Minibinder design against a DUF1805 protein

A phenylalanine on a short helical stretch stood out in the binding site of the target, a DUF1805 domain-containing protein from Methanomicrobiales. The site also took in hydrophobic strand residues and a loop bearing an aspartate. All structures and binding outcomes here came from computational prediction, and none was measured.

Target sequence: MKGEIIRLGKKEIEGFVIPIGKVNLVFARTDKGLVGCGAFDVMALEKFGYAAAKVRPKGESVGDLDDLMNGEIAAANPSAEKLGIKEGMTGKDAIALL

Starting binder: SELLRMIASGGEESEEGLILASALINVNAMYVEEQAEYFVEEESDEVLDRAIEAMERAARRIGDERLLRRVRRFREVVERARQ

A model of the two together, with the target as the first chain:
Amino acid sequence: MKGEIIRLGKKEIEGFVIPIGKVNLVFARTDKGLVGCGAFDVMALEKFGYAAAKVRPKGESVGDLDDLMNGEIAAANPSAEKLGIKEGMTGKDAIALL
Amino acid sequence: SELLRMIASGGEESEEGLILASALINVNAMYVEEQAEYFVEEESDEVLDRAIEAMERAARRIGDERLLRRVRRFREVVERARQ
Repeated sequence: MKGEIIRLGKKEIEGFVIPIGKVNLVFARTDKGLVGCGAFDVMALEKFGYAAAKVRPKGESVGDLDDLMNGEIAAANPSAEKLGIKEGMTGKDAIALL
Repeated sequence: SELLRMIASGGEESEEGLILASALINVNAMYVEEQAEYFVEEESDEVLDRAIEAMERAARRIGDERLLRRVRRFREVVERARQ
């Protein structure tokens, strides 16, 4: 699958909005890890060492990449914490650390 | 669904596929009746069954019992929706 480019200064990160029935699966990822909507179980992903953090939406839901970037990190697994991603960050700031 | 078909084609064998399969398991669990009805209507029985088997393999490879229970519940609801 091919994503949309998120531009954060000189950094370019691939973002995805994938329709899956009633909802969209929304996330941004690099080789290092991902920042995603609430569908991502960050502790399950830690079991194979994949850095993951999930966003609490500022509005009602995470339906697109703007929602993802404007939201607040609700949880980050240990691998994501090693990248500097922490609870309370904006999604945009967390995505910049991927 | 492009994601379901990718997973049905053995996508769970890759790291990307495992990640996406785990997320799909959770969305299906959040809206289990609606998701089961959607996929039963939109996908052939063969493709949906292959995707469910792949999601179960993904849950086992991740080693998370909650994911496995969620896949099994989804399978039950899909079977009920077909009747």

The binder's second helix lay across target Ile20, Leu25, Phe27, Phe40 and Phe48. Each candidate was made from the working design, the best binder at that point, and all replacements were in the binder.

Changing glutamate 15 to arginine, in the second helix, left predicted binding about the same. Glutamate had rested against target Phe48 and Tyr50, while arginine kept only Tyr50. Charge seemed to matter little here, and glutamate stayed.

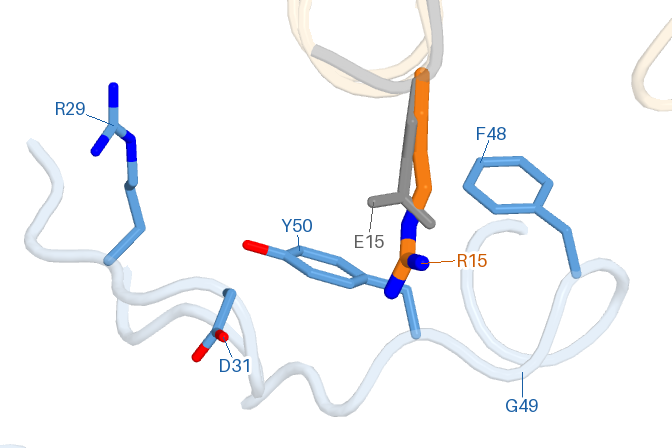
Glutamate 15 to arginine near target Phe48 and Tyr50, with the old side chain gray, the new one orange and target residues blue. Only one of the repeated predictions is pictured each time, with dashes for its possible hydrogen bonds; the discussion ignores those that don't recur across predictions.

With leucine 67 to valine, in the fifth helix, the candidate was predicted to bind more tightly and became the working design. Both side chains only grazed target Ala44. Elsewhere, binder Glu34 gained a salt bridge to target Lys22, and binder Ile62 and Asp64 settled against target Lys47, although the second helix lost some contacts. The smaller residue may have let the helices shift.

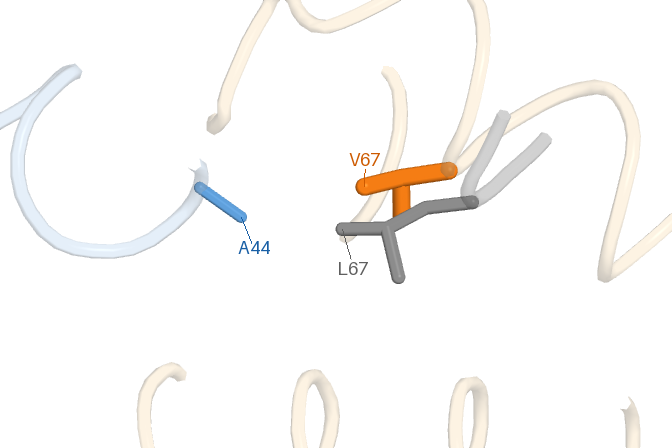
Leucine 67 to valine beside target Ala44.

Serine 1 to glutamate, at the binder's amino terminus, weakened predicted binding. Serine had brushed target Pro19, whereas glutamate lay against target Ile20 and hydrogen-bonded to its backbone. Binder Glu34 lost its salt bridge to target Lys22, perhaps outweighing that gain.

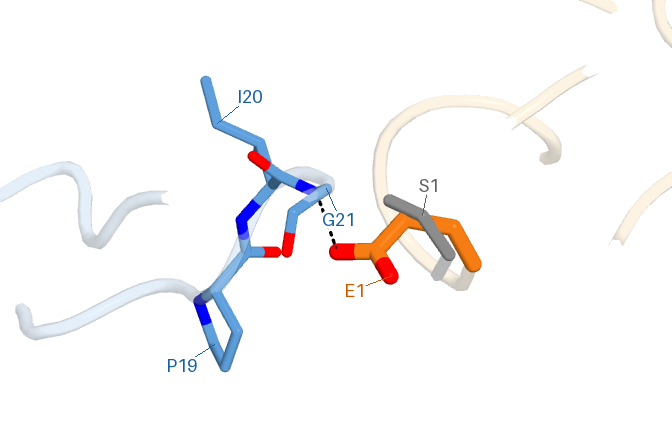
Serine 1 to glutamate with target Pro19, Ile20 and Gly21.

The candidate carrying valine 27 to glutamate, in the second helix, was predicted to bind far more weakly. Valine had touched target Ile20, Val23 and Ala39. Glutamate kept the first two, and binder Tyr31 lost target Val23. The likely cost was stripping water from a charged group among nonpolar neighbours.

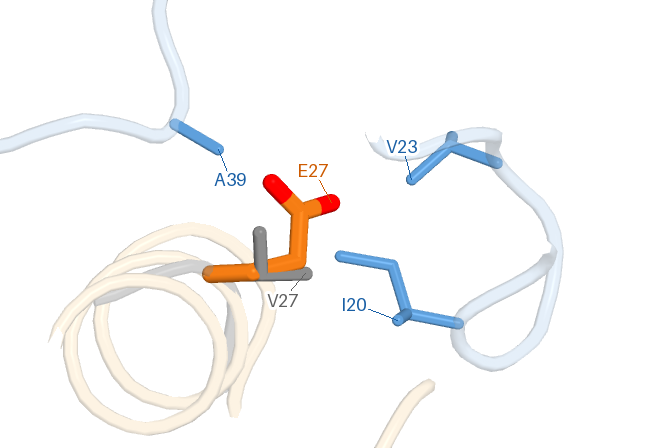
Valine 27 to glutamate among target Ile20, Val23 and Ala39.

Glutamate 16 to tyrosine in the second helix, paired with tyrosine 31 to aspartate in the following loop, gave weaker modelled binding. Position 16 went from glancing contacts to lying against target Phe27 and Arg29, but Asp31 gave up the old ring's contact with target Val23. The two effects could not be separated.

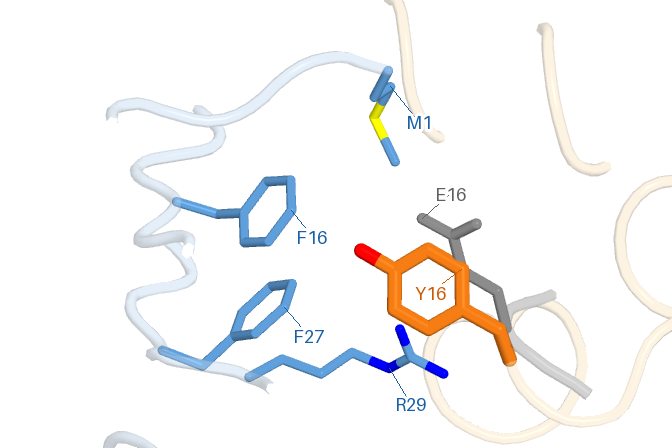
Glutamate 16 to tyrosine near target Met1, Phe27 and Arg29.

Serine 22 to phenylalanine and asparagine 26 to methionine, both in the second helix, together weakened predicted binding greatly. Where serine had hardly reached the target, phenylalanine met its Phe40, Asp41, Ala44 and Leu45, while binder Ile19 lost target Leu45 and Phe48. Methionine still touched target Ala39 but lacked asparagine's hydrogen bond to that backbone. Crowding, the missing bond or both could have been responsible.

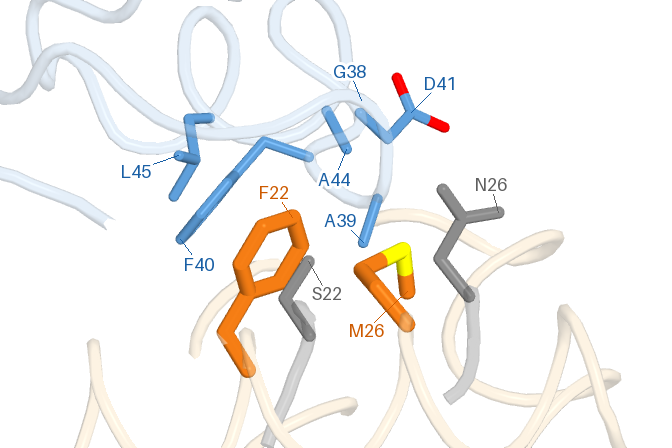
Serine 22 to phenylalanine and asparagine 26 to methionine beside target Ala39, Phe40, Asp41 and Leu45.

After alanine 23 to phenylalanine, in the same helix, the binder was predicted to bind much more weakly. The ring met the same target residues as the methyl group had, Leu25 and Phe40. This hydrophobic spot probably lacked room for so large a side chain.

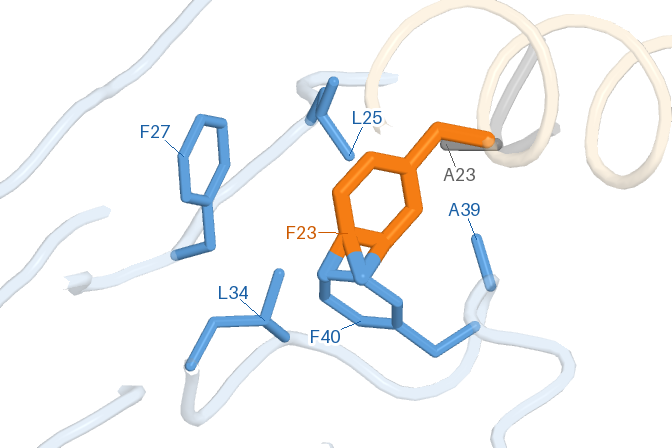
Alanine 23 to phenylalanine with target Leu25, Phe27 and Phe40.

Combining asparagine 26 to arginine with arginine 70 to histidine, in the fifth helix, lowered predicted affinity. The hydrogen bond from position 26 moved from the backbone of target Ala39 to that of Gly38, and the new positive charge sat near target Lys54. Histidine lost the salt bridge that Arg70 had made with target Asp41. Either change could have hurt.

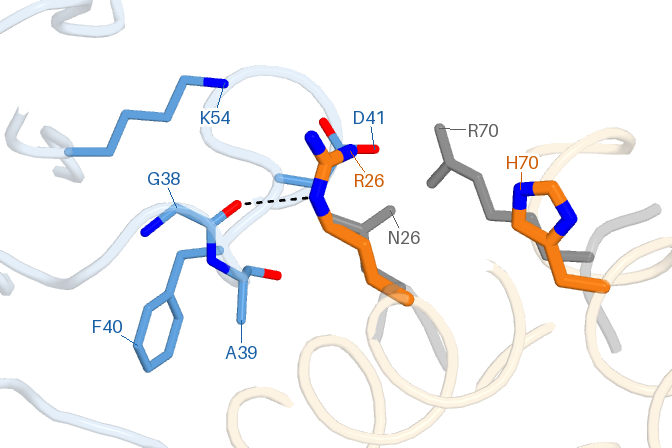
Asparagine 26 to arginine and arginine 70 to histidine near target Gly38, Asp41 and Lys54.

Glutamate 15 to tryptophan yielded a candidate predicted to bind more weakly. Glutamate only skimmed target Phe48 and Tyr50 in the working design, and tryptophan leaned on both. However, binder Ile19 lost target Phe48, and binder Ile62 and Asp64 lost target Lys47, suggesting that the bulky ring displaced existing packing.

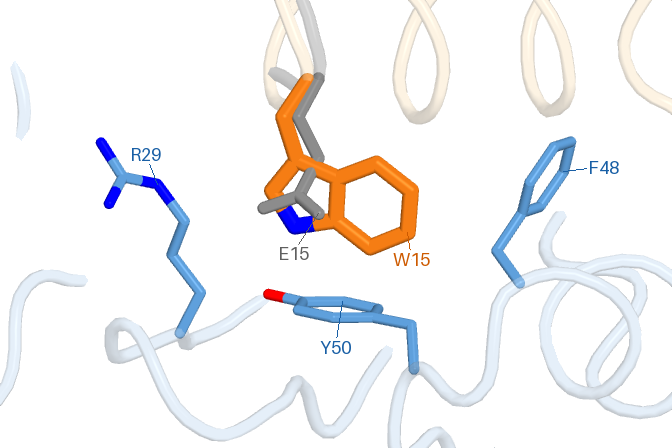
Glutamate 15 to tryptophan beside target Arg29, Phe48 and Tyr50.

Asparagine 26 to arginine was then paired with glycine 63 to glutamate, in the loop after the fourth helix, and predicted binding weakened. Arg26 again traded the hydrogen bond to target Ala39 for one to Gly38 and approached target Lys54, this time also forming a salt bridge with target Asp41. Position 63, previously in faint contact with target Lys47, bonded to it through the binder's backbone. These additions apparently did not offset the altered loop contact and lost packing on target Lys47 and Phe48.

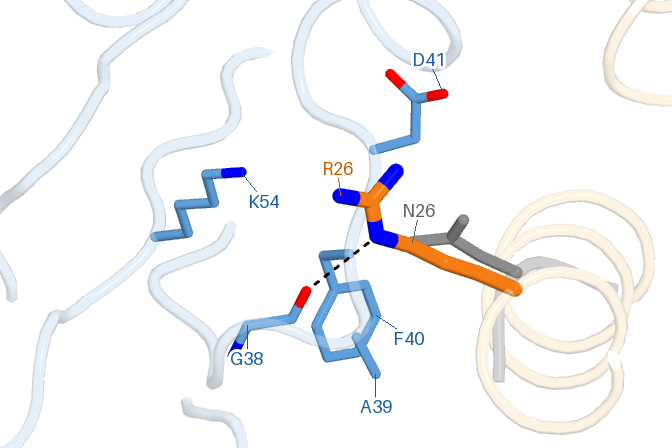
Asparagine 26 to arginine with target Gly38, Ala39, Asp41 and Lys54.

Tyrosine 38 to asparagine, in the third helix, made no appreciable difference to predicted binding. The ring had covered target Gly21, which asparagine scarcely reached, so that contact seemed dispensable. The working design kept tyrosine.

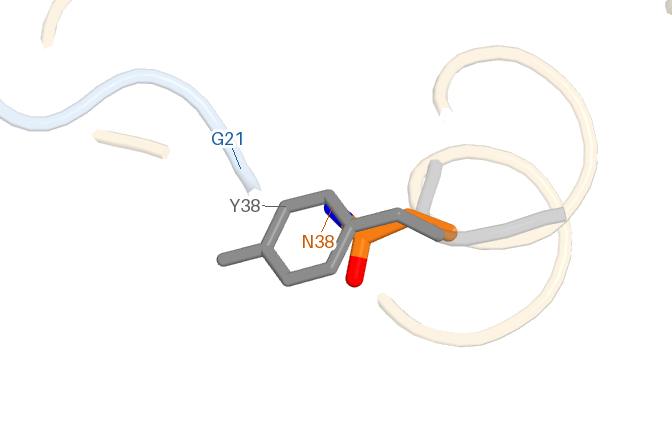
Tyrosine 38 to asparagine beside target Gly21.

Glutamate 33 to aspartate and glutamine 35 to leucine, both in the third helix, produced a candidate predicted to bind more tightly, and both were carried forward. Position 33 had no lasting target contact before or after. Position 35 exchanged a hydrogen bond to the backbone of target Lys22 for nonpolar contact with target Ile20. Binder Leu3 and Met30 also gained target Ile18 and Ala39, respectively, though the salt bridge to target Lys22 disappeared. Better hydrophobic burial was a plausible cause, but neither replacement was tested alone.

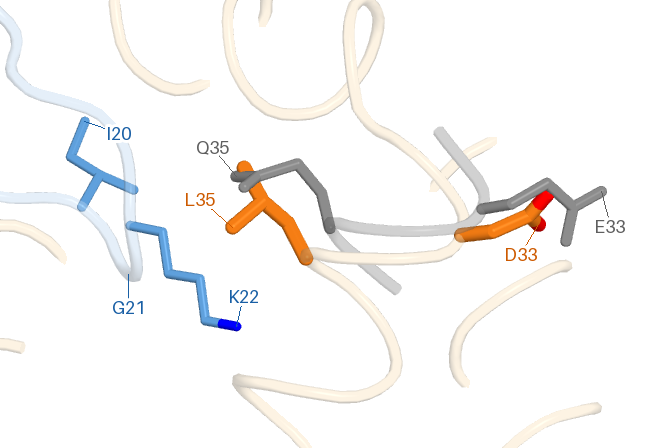
Glutamine 35 to leucine and glutamate 33 to aspartate with target Ile20, Gly21 and Lys22.

Predicted binding held roughly level with the new working design after leucine 20 to tyrosine, in the second helix. Tyrosine kept leucine's contact with target Phe27 and added target Met1 and Arg29, while binder Leu3 lost target Ile18. Gains and losses may have cancelled, and leucine stayed.

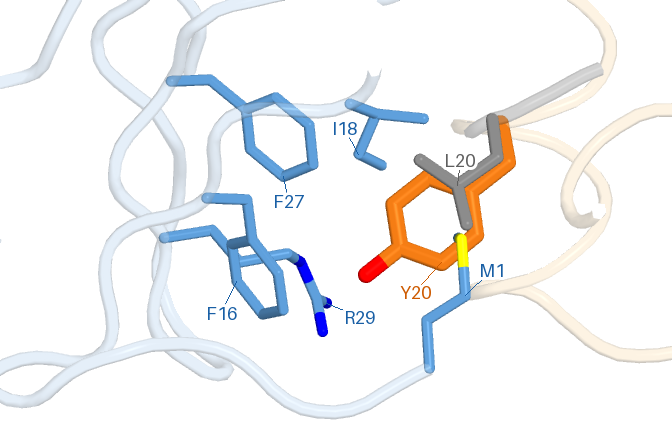
Leucine 20 to tyrosine near target Met1, Phe27 and Arg29.

With leucine 18 to glutamine and asparagine 26 to valine, both in the second helix, the binder was predicted to bind far more weakly. Leucine had rested on target Phe48, and asparagine had bonded to target Ala39. The candidate could not be placed reliably, leaving no new contacts to interpret.

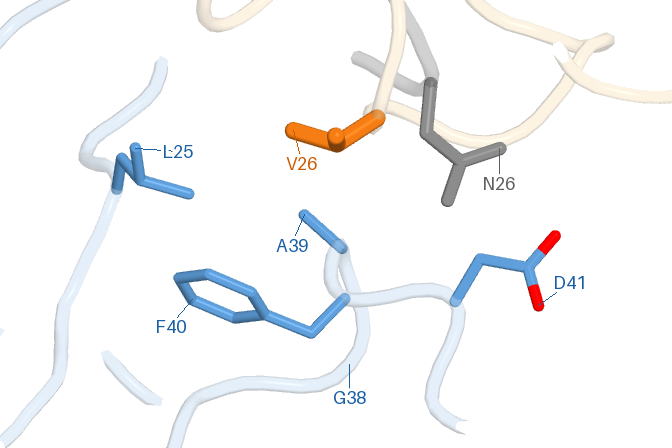
Asparagine 26 to valine, overlaid on the working design's pose, near target Gly38, Ala39 and Phe40.

Leucine 24 to valine in the second helix, along with aspartate 64 to valine in the loop before the fifth, reduced predicted affinity. The shorter Val24 nearly lost hold of target Ile20. Val64 removed a negative charge near target Asp41 and touched target Ala44 and Lys47, but binder Ile62 lost both, so the loop may merely have traded contacts.

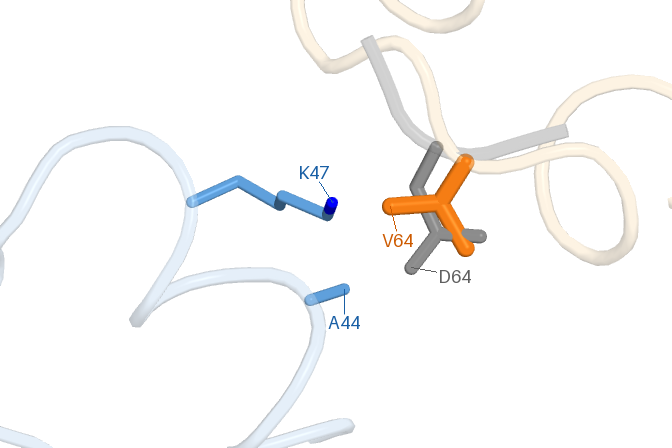
Aspartate 64 to valine beside target Ala44 and Lys47.

Asparagine 26 to aspartate with aspartate 64 to methionine caused a large fall in predicted affinity. Asp26 left target Ala39 and bonded to the backbone of target Asp41, bringing like charges together. Met64 lay against target Ala44 and Lys47, while binder Leu3 and Val27 lost target Ile20. Repulsion may have shifted the binder, though neither replacement was isolated.

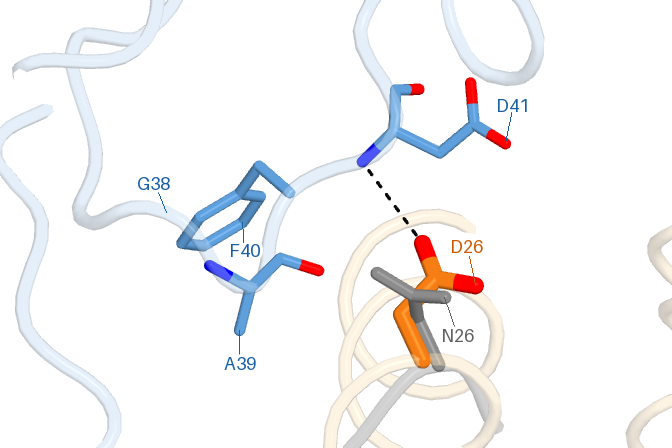
Asparagine 26 to aspartate near target Ala39 and Asp41.

Asparagine 26 to phenylalanine, on its own, gave a candidate predicted to bind much more weakly. No dependable arrangement of the complex emerged. The ring could not supply asparagine's hydrogen bond to target Ala39 and may also have been too large.

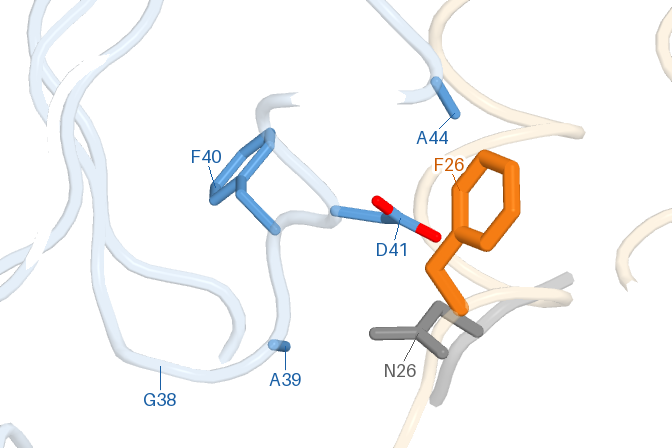
Asparagine 26 to phenylalanine, overlaid on the working design's pose, near target Ala39, Asp41 and Ala44.

When leucine 35 to lysine accompanied aspartate 64 to proline, modelled binding was weaker. Lysine replaced leucine's packing on target Ile20 with a hydrogen bond to its backbone. Proline touched target Ala44 and Lys47, while binder Ile62 lost the latter. Reduced hydrophobic cover or a stiffened loop could each have contributed.

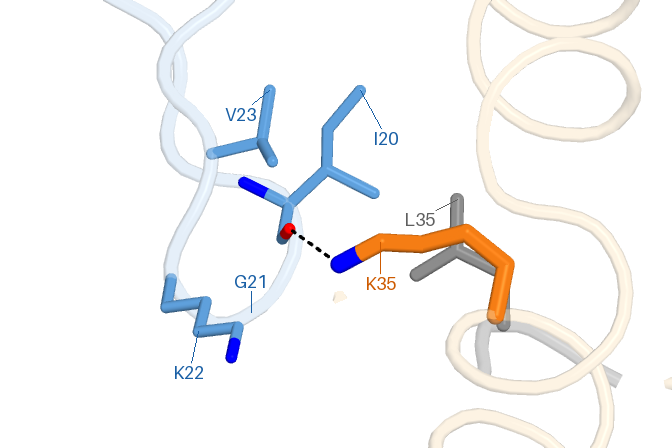
Leucine 35 to lysine with target Ile20, Lys22 and Val23.

The best design overall carried leucine 67 to valine, glutamate 33 to aspartate and glutamine 35 to leucine. It was predicted to bind more tightly than the starting binder, with a confidently modelled interface.

Final binder: SELLRMIASGGEESEEGLILASALINVNAMYVDELAEYFVEEESDEVLDRAIEAMERAARRIGDERVLRRVRRFREVVERARQ

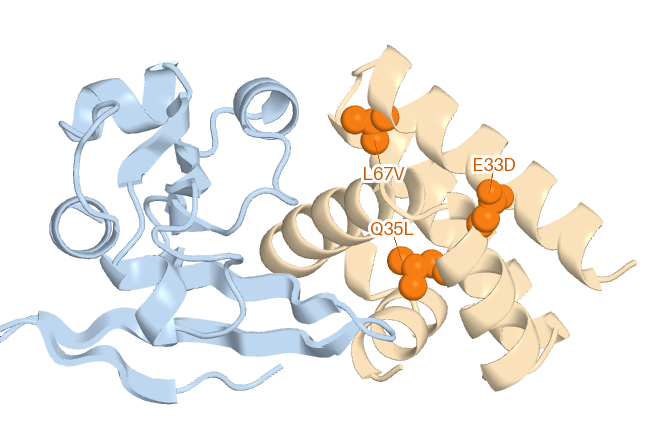
The final complex, with the target pale blue, the binder pale orange and side chains that differ from the start as orange spheres.

The predictions favored a closely fitted second helix: a small Ala23 against target Leu25 and Phe40, a nonpolar Val27 against target Ile20, and a neutral, polar Asn26 bonded to the backbone of target Ala39. Every candidate lacking that asparagine fared worse, although only phenylalanine was tested alone. Around this core, the favored design covered target Ile20 with binder Leu3, Leu24, Leu35 and Phe39, and target Phe48 with binder Leu18, Ile19 and Ile62. Binder Arg66 and Arg70 paired with target Asp41, and valine was preferred to leucine at binder position 67.

Within the binder, the predictions argued against a large ring at positions 15, 23 or 26 and a negative charge at 27. Nonpolar replacements at 64, tried only in pairs, brought no net benefit. Added contacts often failed to improve predicted binding when existing packing was lost alongside them.